Client: Which surface of the target does this binder cover?

Consultant: A mostly helical patch on a DUF4093 domain-containing protein from Oscillospiraceae, where nonpolar side chains lie among charged ones, with loops at the edges.

Client: Here is the target sequence: MIHIKQTVVVEGKYDLIKLSALVDALIIPTEGFRIFKDQEKLQMLKVLAEKNGLLILTDSDAAGFKIRAFLGSVIPKEQITHVYIPGISGKEKRKAEPSKEGLLGVEGVEDAVLIEALRRFTASNLSENTSQKISSYDLYTFGLSGGKDSAKRRRDFLISLGLPARMNSRALVEVLNRLMTYDEFVKAVHNL

And here is the starting design, a 63-residue minibinder: SEFMTEEERIDALAEEAYQLVLELIDNPGSEELGKKLEKVIDEFTDAGQEEMAYDLKKILKNQ

Predicted starting complex, target first:
């Protein structure tokens, strides 16, 4: 069992059951987009975020990123830890059809994939105060945004890092600064 | 005859499992809830949903 101090936020009941088998933590589902209108649950999440922090773990698809954006709009950034699963093609056995994007959700990825994602995004960044931050301008400078081939190059870069191929530049900057130093980023981009 | 798809039937069973898991979190070690969850685990196994059955077994053992 992985002990997690933060309150873990997932999308639905299948995710809750999956995570309950793997982590020792308080787990609260948003129930898809119901969280947008559920003022009682949202107020509870705000209290828990201030007390313990939140860890948000959703599918790496458009719906999951929308839920993350909503929660980020009402809960301070410093109280949220985002955990991302990699884009893995497949379909959960219980479903008749693949998801719209053809990717496994949180419930469907192997235990090892979830465990690695949780450890990766909860690990302390040990870089000291002299570290240069990765910026949105750096994404542009290294051809990861704003250019003719930038979308393909960014997608290849994300896949090489085990991150969702579909990640906006703001989220990518935040994730990169969580996972690596500036020098490590430059090396990773040059090895594309 | 039947109007429920296999997916819908599995989802209804998952809703039952979900409610039992929530109740077990609030009542750790409950023998009654444990027995109810064991029945649901057997139903998932019979439906070929081995990953769900495995996860629910782990939850029950961790009580």
């Amino acid at each position: 069992m992985i002990h997690i101090k933060q309150t873990v936020v997932v999308e639905g009941k299948y995710d809750l059951i999956k995570l309950s088998a793997l982590v020792d933590a308080l787990i609260i589902p948003t129930e898809g987009f119901r969280i947008f209108k559920d003022q009682e649950k949202l107020q509870m999440l705000k209290v828990l975020a201030e007390k313990n922090g939140l860890l948000i773990l959703t599918d790496s698809d458009a719906a999951g990123f929308k839920i993350r954006a909503f929660l980020g709009s009402v809960i301070p950034k410093e109280q949220i830890t985002h955990v991302y699963i990699p884009g893995i093609s497949g379909k959960e056995k219980r479903k008749a059809e693949p998801s719209k994007e053809g990717l496994l959700g949180v419930e469907g990825v192997e235990d090892a994939v979830l465990i690695e994602a949780l450890r990766r995004f909860t690990a302390s960044n040990l870089s000291e105060n002299t570290s240069q931050k990765i910026s949105s301008y750096d994404l542009y400078t290294f051809g990861l945004s704003g250019g003719k081939d930038s979308a393909k190059r960014r997608r290849d870069f994300l896949i090489s890092l085990g991150l969702p191929a579909r990640m906006n530049s703001r989220a990518l900057v935040e994730v990169l600064n969580r996972l690596m130093t500036y020098d490590e980023f430059v090396k990773a981009v040059h090895n594309l | 005859s039947e109007f429920m798809t296999e997916e819908e039937r599995i989802d209804a069973l998952a809703e039952e499992a979900y409610q039992l898991v929530l109740e077990l979190i609030d009542n750790p070690g409950s023998e009654e809830l444990g027995k109810k969850l064991e029945k649901v685990i057997d139903e998932f196994t019979d439906a070929g949903q081995e990953e769900m059955a495995y996860d629910l077994k782990k939850i029950l053992k961790n009580q």

How are its mutants judged?

Consultant: Each is compared with the parent, meaning the best design so far. All structures and outcomes here come from computational assessment of the interface, with nothing measured in a laboratory.

Client: What happens with glutamine in place of Leu22, in the binder's first helix, and leucine in place of Asp55, in its third?

Consultant: The mutant is predicted to bind more weakly. Leu55 keeps the aspartate's contacts with target Lys18 and Ala21 and removes a like charge near target Asp111. Position 22 only grazes target Leu16 either way, while binder Gln49 loses contact with target Arg94. These contacts don't show which change is responsible.

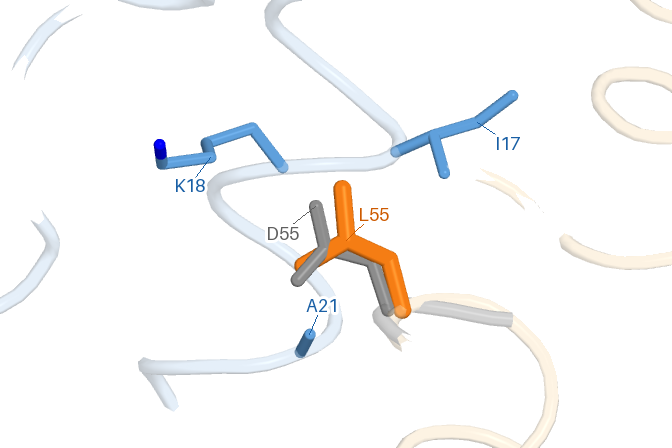
Leucine in place of Asp55 near target Ile17, Lys18 and Ala21, with the old side chain gray, the new one orange and target residues blue. Throughout, dashed lines are the polar contacts of just the one model drawn; the description keeps to bonds found in a majority of the models.

Client: And arginine in place of Tyr18, in the first helix?

Consultant: Predicted binding is weaker. The tyrosine rests against target Lys13 and Leu16, whereas the arginine mutant cannot be placed reliably. A flexible, positive side chain may be a poor substitute for a ring beside that lysine.

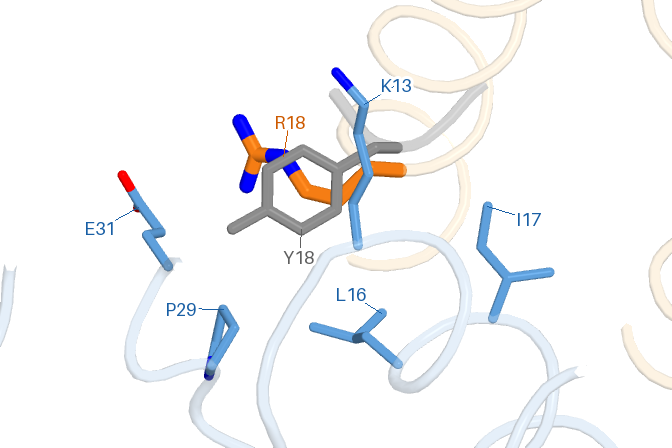
Arginine in place of Tyr18, near target Lys13, Leu16 and Pro29.

Client: What about aspartate in place of Gln49, in a binder loop, with phenylalanine in place of Lys58, in the third helix?

Consultant: That pair is predicted to bind far more weakly. In the parent, Gln49 touches target Arg94, and Lys58 lies against target Ala21 and hydrogen bonds to its backbone. The mutant's position is uncertain, and the two effects can't be separated.

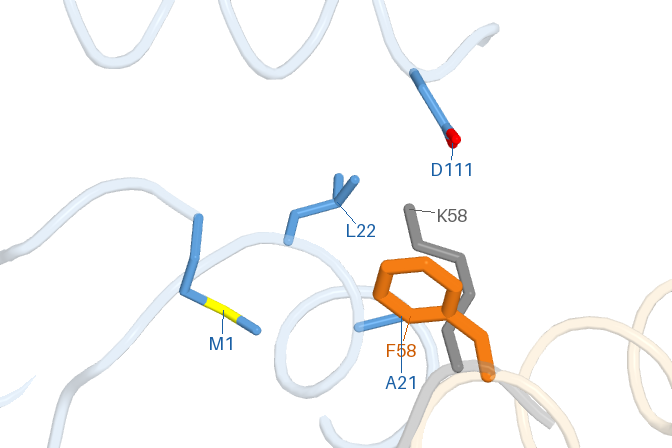
Phenylalanine in place of Lys58, near target Met1, Ala21 and Leu22.

Client: Suppose the binder has isoleucine in place of Val21 and valine in place of Ile59?

Consultant: It is expected to bind more weakly. On the first helix, Ile21 meets target Leu16, Ile17 and Ser20, where valine hardly reached the surface. On the third, Val59 keeps target Ser20 and Ala21 but loses Ile17. The added packing may not compensate for that loss.

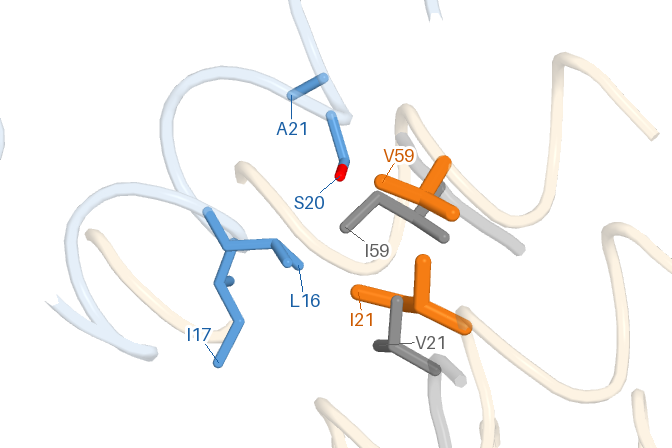
Valine in place of Ile59 and isoleucine in place of Val21, near target Leu16, Ile17, Ser20 and Ala21.

Client: How about valine in place of Leu22 with phenylalanine in place of Tyr54?

Consultant: Weaker binding is predicted. Binder Leu22 only brushes target Leu16, as Tyr54, in the third helix, does target Asp111. The mutant has no dependable placement, and such light contacts don't explain the result.

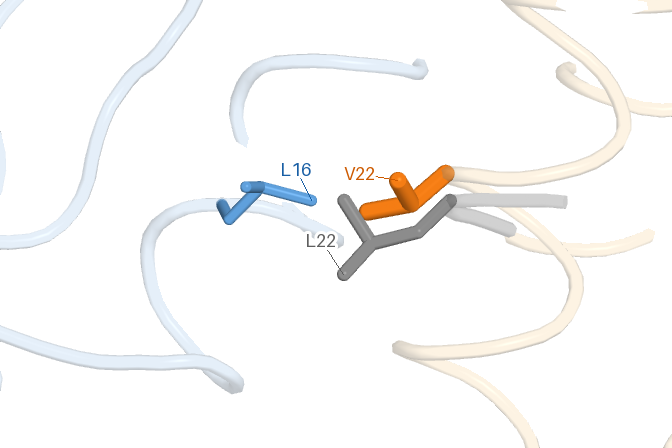
Valine in place of binder Leu22, near target Leu16.

Client: What does alanine in place of Tyr18 do?

Consultant: This mutant is predicted to bind more weakly. Ala18 touches target Lys13 and Ile17 but gives up the ring's contact with Leu16. Binder Leu22 now reaches that leucine, while binder Gln49 leaves target Arg94. Together with the arginine result, this suggests that the site prefers a broad ring.

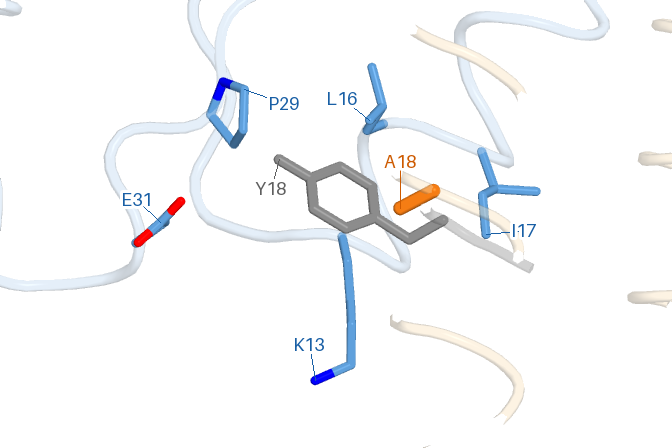
Alanine in place of Tyr18, near target Lys13, Leu16 and Ile17.

Client: And glutamate in place of Asp11 with phenylalanine in place of Leu22, both in the first helix?

Consultant: Binding is computed to be much weaker. Asp11 makes a salt bridge to target Lys13 and a hydrogen bond to target Tyr14. A longer acid might upset that geometry, or the phenylalanine might crowd its neighbors, but the modelled complex is too uncertain to tell.

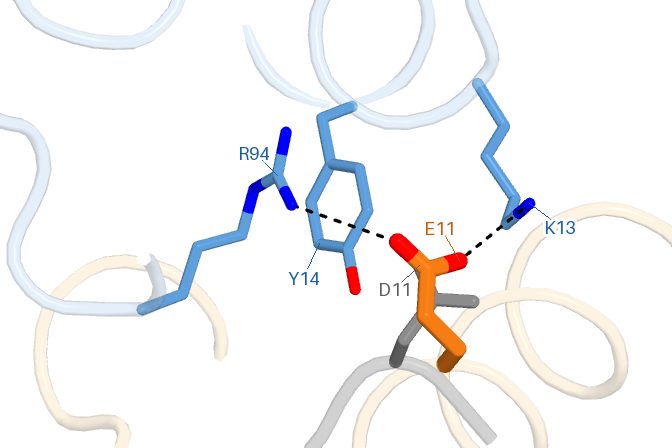
Glutamate in place of Asp11, near target Lys13, Tyr14 and Arg94.

Client: What about isoleucine in place of Ala14, on the same helix?

Consultant: The prediction is weaker binding than the parent's. Both side chains sit against target Tyr14, but binder Asp11 loses its salt bridge to target Lys13, and binder Asp55 loses contact with target Ala21. The extra bulk may shift how this parent sits.

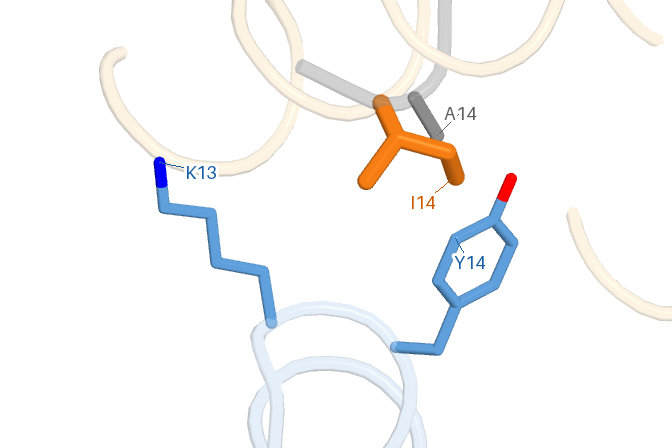
Isoleucine in place of Ala14, near target Lys13 and Tyr14.

Client: How does the binder fare with serine in place of Ala17 and alanine in place of Asp55?

Consultant: It is predicted to bind far more weakly. Ala17, in the first helix, scarcely reaches target Ile17, while Asp55 lies against target Lys18 and Ala21. No reliable arrangement emerges for the mutant. Serine may destabilize the helix, or alanine may cover too little surface.

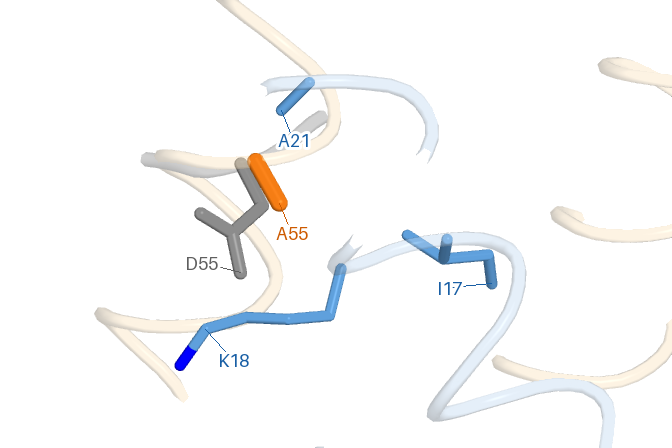
Alanine in place of Asp55, near target Ile17, Lys18 and Ala21.

Client: And lysine in place of Ile25, in the first helix, with leucine in place of Asp55?

Consultant: This mutant is predicted to bind more tightly and becomes the parent. Ile25 had no lasting contact, but Lys25 hydrogen bonds to the backbone of target Ala25. Leu55 keeps the packing against target Lys18 and Ala21 without a negative charge near target Asp111. Binder Glu51 gains a salt bridge to target Lys18, though binder Gln49 loses target Arg94. Leu55 also appeared in a mutant that fared worse, so its partner seems to matter, and neither change earns sole credit.

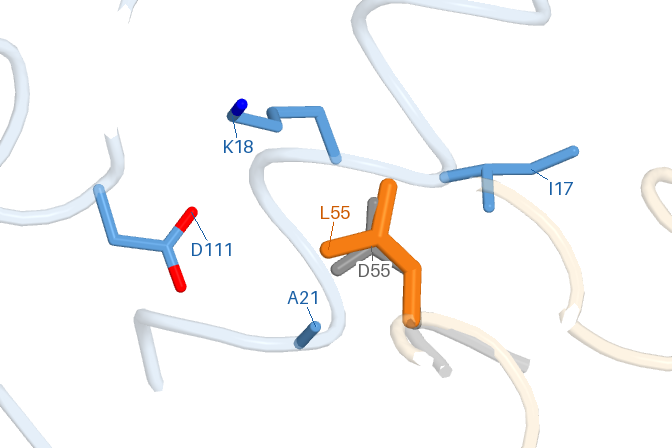
Leucine in place of Asp55, near target Lys18, Ala21 and Asp111.

Client: On that parent, what does phenylalanine in place of Lys58 do alone?

Consultant: Predicted binding falls sharply. Lys58 rests on target Ala21, and with phenylalanine the binder can't be positioned with confidence. This time the change is isolated, suggesting that a rigid ring fits poorly where a flexible chain lay.

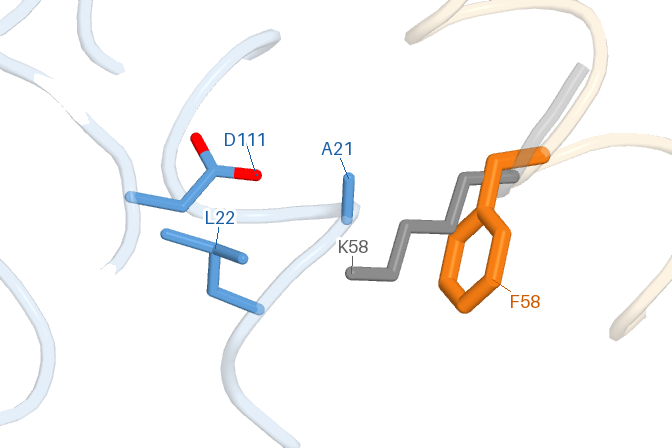
Phenylalanine in place of Lys58, near target Ala21, Leu22 and Asp111.

Client: What about tyrosine in place of Asp11?

Consultant: The mutant is expected to bind much more weakly. Aspartate pairs with target Lys13 and hydrogen bonds to target Tyr14. Tyrosine is bulkier and cannot form the salt bridge, which is a plausible cause, although its own contacts are unresolved.

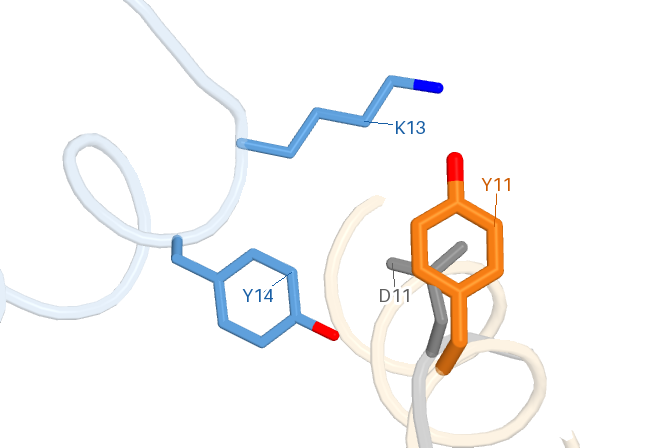
Tyrosine in place of Asp11, near target Lys13 and Tyr14.

Client: And threonine in place of Glu51 with arginine in place of Tyr54, both in the third helix?

Consultant: Tighter binding is predicted, and both changes carry forward. Arg54 forms a salt bridge with target Asp111, which tyrosine merely skimmed. Thr51 gives up the bridge to target Lys18 and finds no regular partner. The new charge pair probably outweighs the old, though neither change is seen alone.

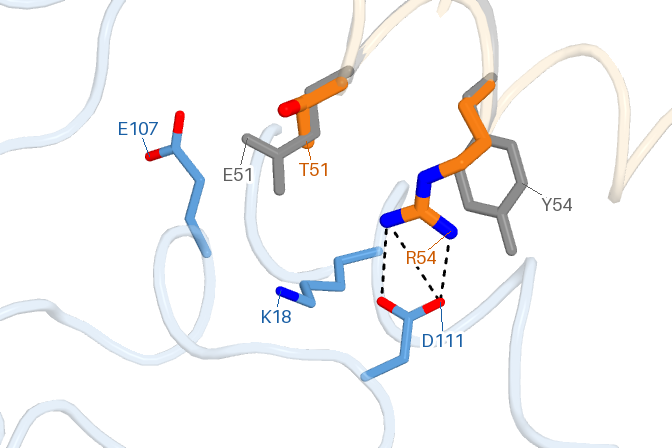
Arginine in place of Tyr54 and threonine in place of Glu51, near target Lys18, Glu107 and Asp111.

Client: What does isoleucine in place of Ala14 do on this parent?

Consultant: Here the mutant is predicted to bind more tightly, so Ile14 is kept. Alanine touched target Lys13 and Tyr14, and isoleucine reaches target Arg94 as well. Binder Asp11 trades its bonds to target Lys13 and Tyr14 for a salt bridge with that arginine. The same change was unfavorable in the starting design, so the intervening changes may let the binder accommodate the larger side chain.

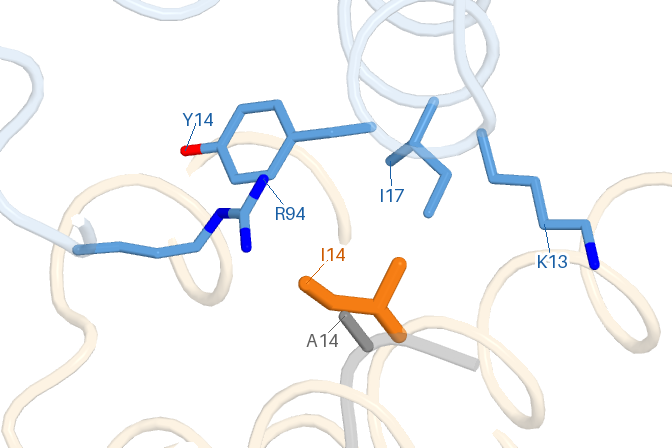
Isoleucine in place of Ala14, near target Lys13, Tyr14 and Arg94.

Client: How about methionine in place of Leu56 and phenylalanine in place of Ile59, in the third helix?

Consultant: Together they weaken predicted binding. Met56 retains leucine's contact with target Ile17, but Phe59 loses that residue while keeping target Ser20 and Ala21. Binder Tyr18 picks up target Ile17, and binder Lys58 leaves target Ala21. As with valine, the lost contact between position 59 and target Ile17 may matter, but both cases involve a second change.

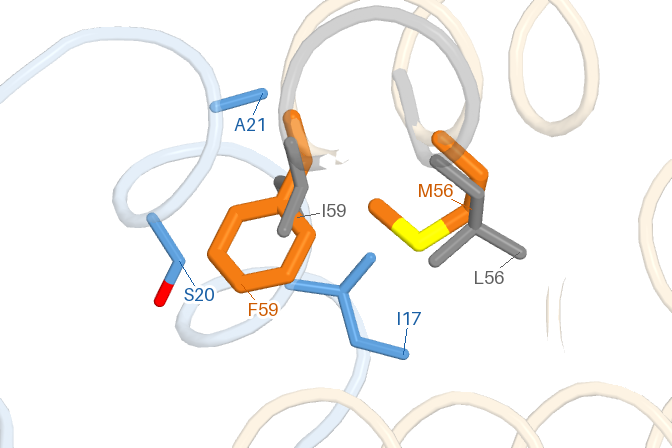
Phenylalanine in place of Ile59 and methionine in place of Leu56, near target Ile17, Ser20 and Ala21.

Client: And methionine in place of Lys58?

Consultant: Predicted binding is about the same, and the parent keeps lysine. Methionine lies against target Ala21 just as lysine does, which suggests that a slender, flexible chain matters more here than charge.

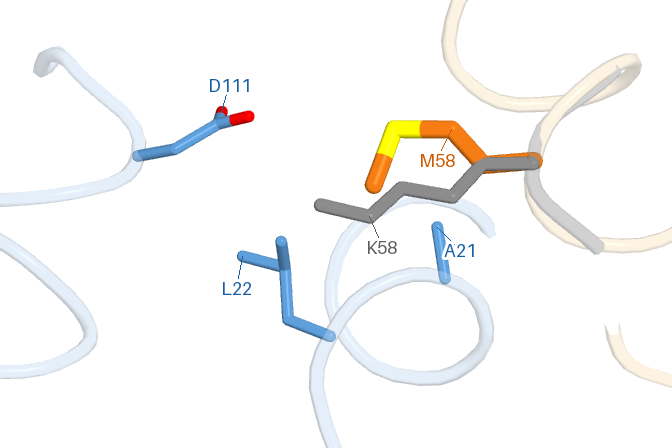
Methionine in place of Lys58, near target Ala21, Leu22 and Asp111.

Client: What about glutamate in place of Ile14 with tyrosine in place of Arg54?

Consultant: That mutant is predicted to bind far more weakly. Isoleucine's packing against target Lys13, Tyr14 and Arg94 gives way to glancing contacts with target Tyr14 and Ile17, and Tyr54 forfeits the salt bridge to target Asp111. Binder Asp11 also loses target Arg94, and binder Leu56 loses target Ile17, although binder Leu55 gains target Tyr14. Lost packing and lost charge pairing probably both contribute.

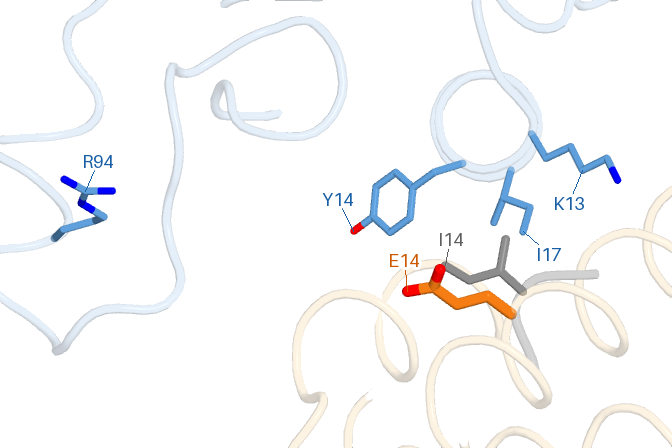
Glutamate in place of Ile14, near target Lys13, Tyr14, Ile17 and Arg94.

Client: And valine in place of Lys25 with tyrosine in place of Lys58?

Consultant: Much weaker binding is expected. In this parent, Lys25 hydrogen bonds to target Ser20 and the backbone of target Ala25, which valine's side chain cannot do. Tyrosine puts a ring where Lys58 meets target Ala21, recalling the phenylalanine mutants. Either change could be responsible, and the mutant's placement is unreliable.

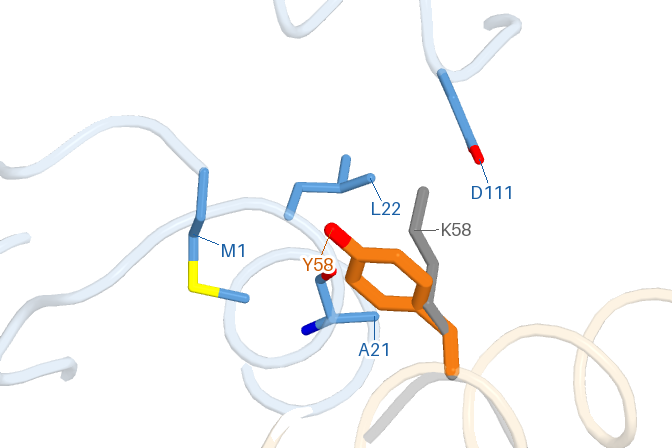
Tyrosine in place of Lys58, overlaid on the parent's pose, near target Met1, Ala21, Leu22 and Asp111.

Client: Which design is best overall?

Consultant: The one carrying Ile14, Lys25, Thr51, Arg54 and Leu55. It is predicted to bind far more tightly than the starting design, and its interface is modelled with confidence.

Its sequence is: SEFMTEEERIDALIEEAYQLVLELKDNPGSEELGKKLEKVIDEFTDAGQETMARLLKKILKNQ

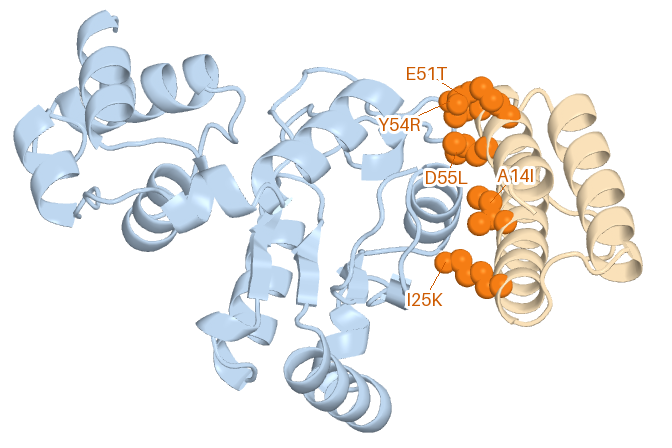
The final complex, with the target pale blue, the binder pale orange and side chains that differ from the start as orange spheres.

Client: So what does this target want from a binder?

Consultant: The predictions favor a nonpolar center spread across two binder helices. On the first, Ile14 covers target Lys13, Tyr14 and Arg94, though it helps only with the other retained changes present, and the ring of Tyr18 covers target Lys13, Leu16 and Pro29. On the third, Met52, Leu56 and Ile59 gather around target Ile17, while Leu55 and a flexible lysine or methionine at 58 meet target Ala21.

Around that center, they favor matched polar partners: acids at binder positions 11 and 15 for target Arg94 and Lys13, arginine at 54 for target Asp111, and a long hydrogen bond donor at 25 for target Ser20 and Ala25.

They argue against aromatic rings at binder positions 11 and 58, and against replacing Tyr18 with alanine or arginine. With less certainty, since the evidence comes from paired changes, they also disfavor an acid at 14, valine or phenylalanine at 59, and replacing binder Leu22.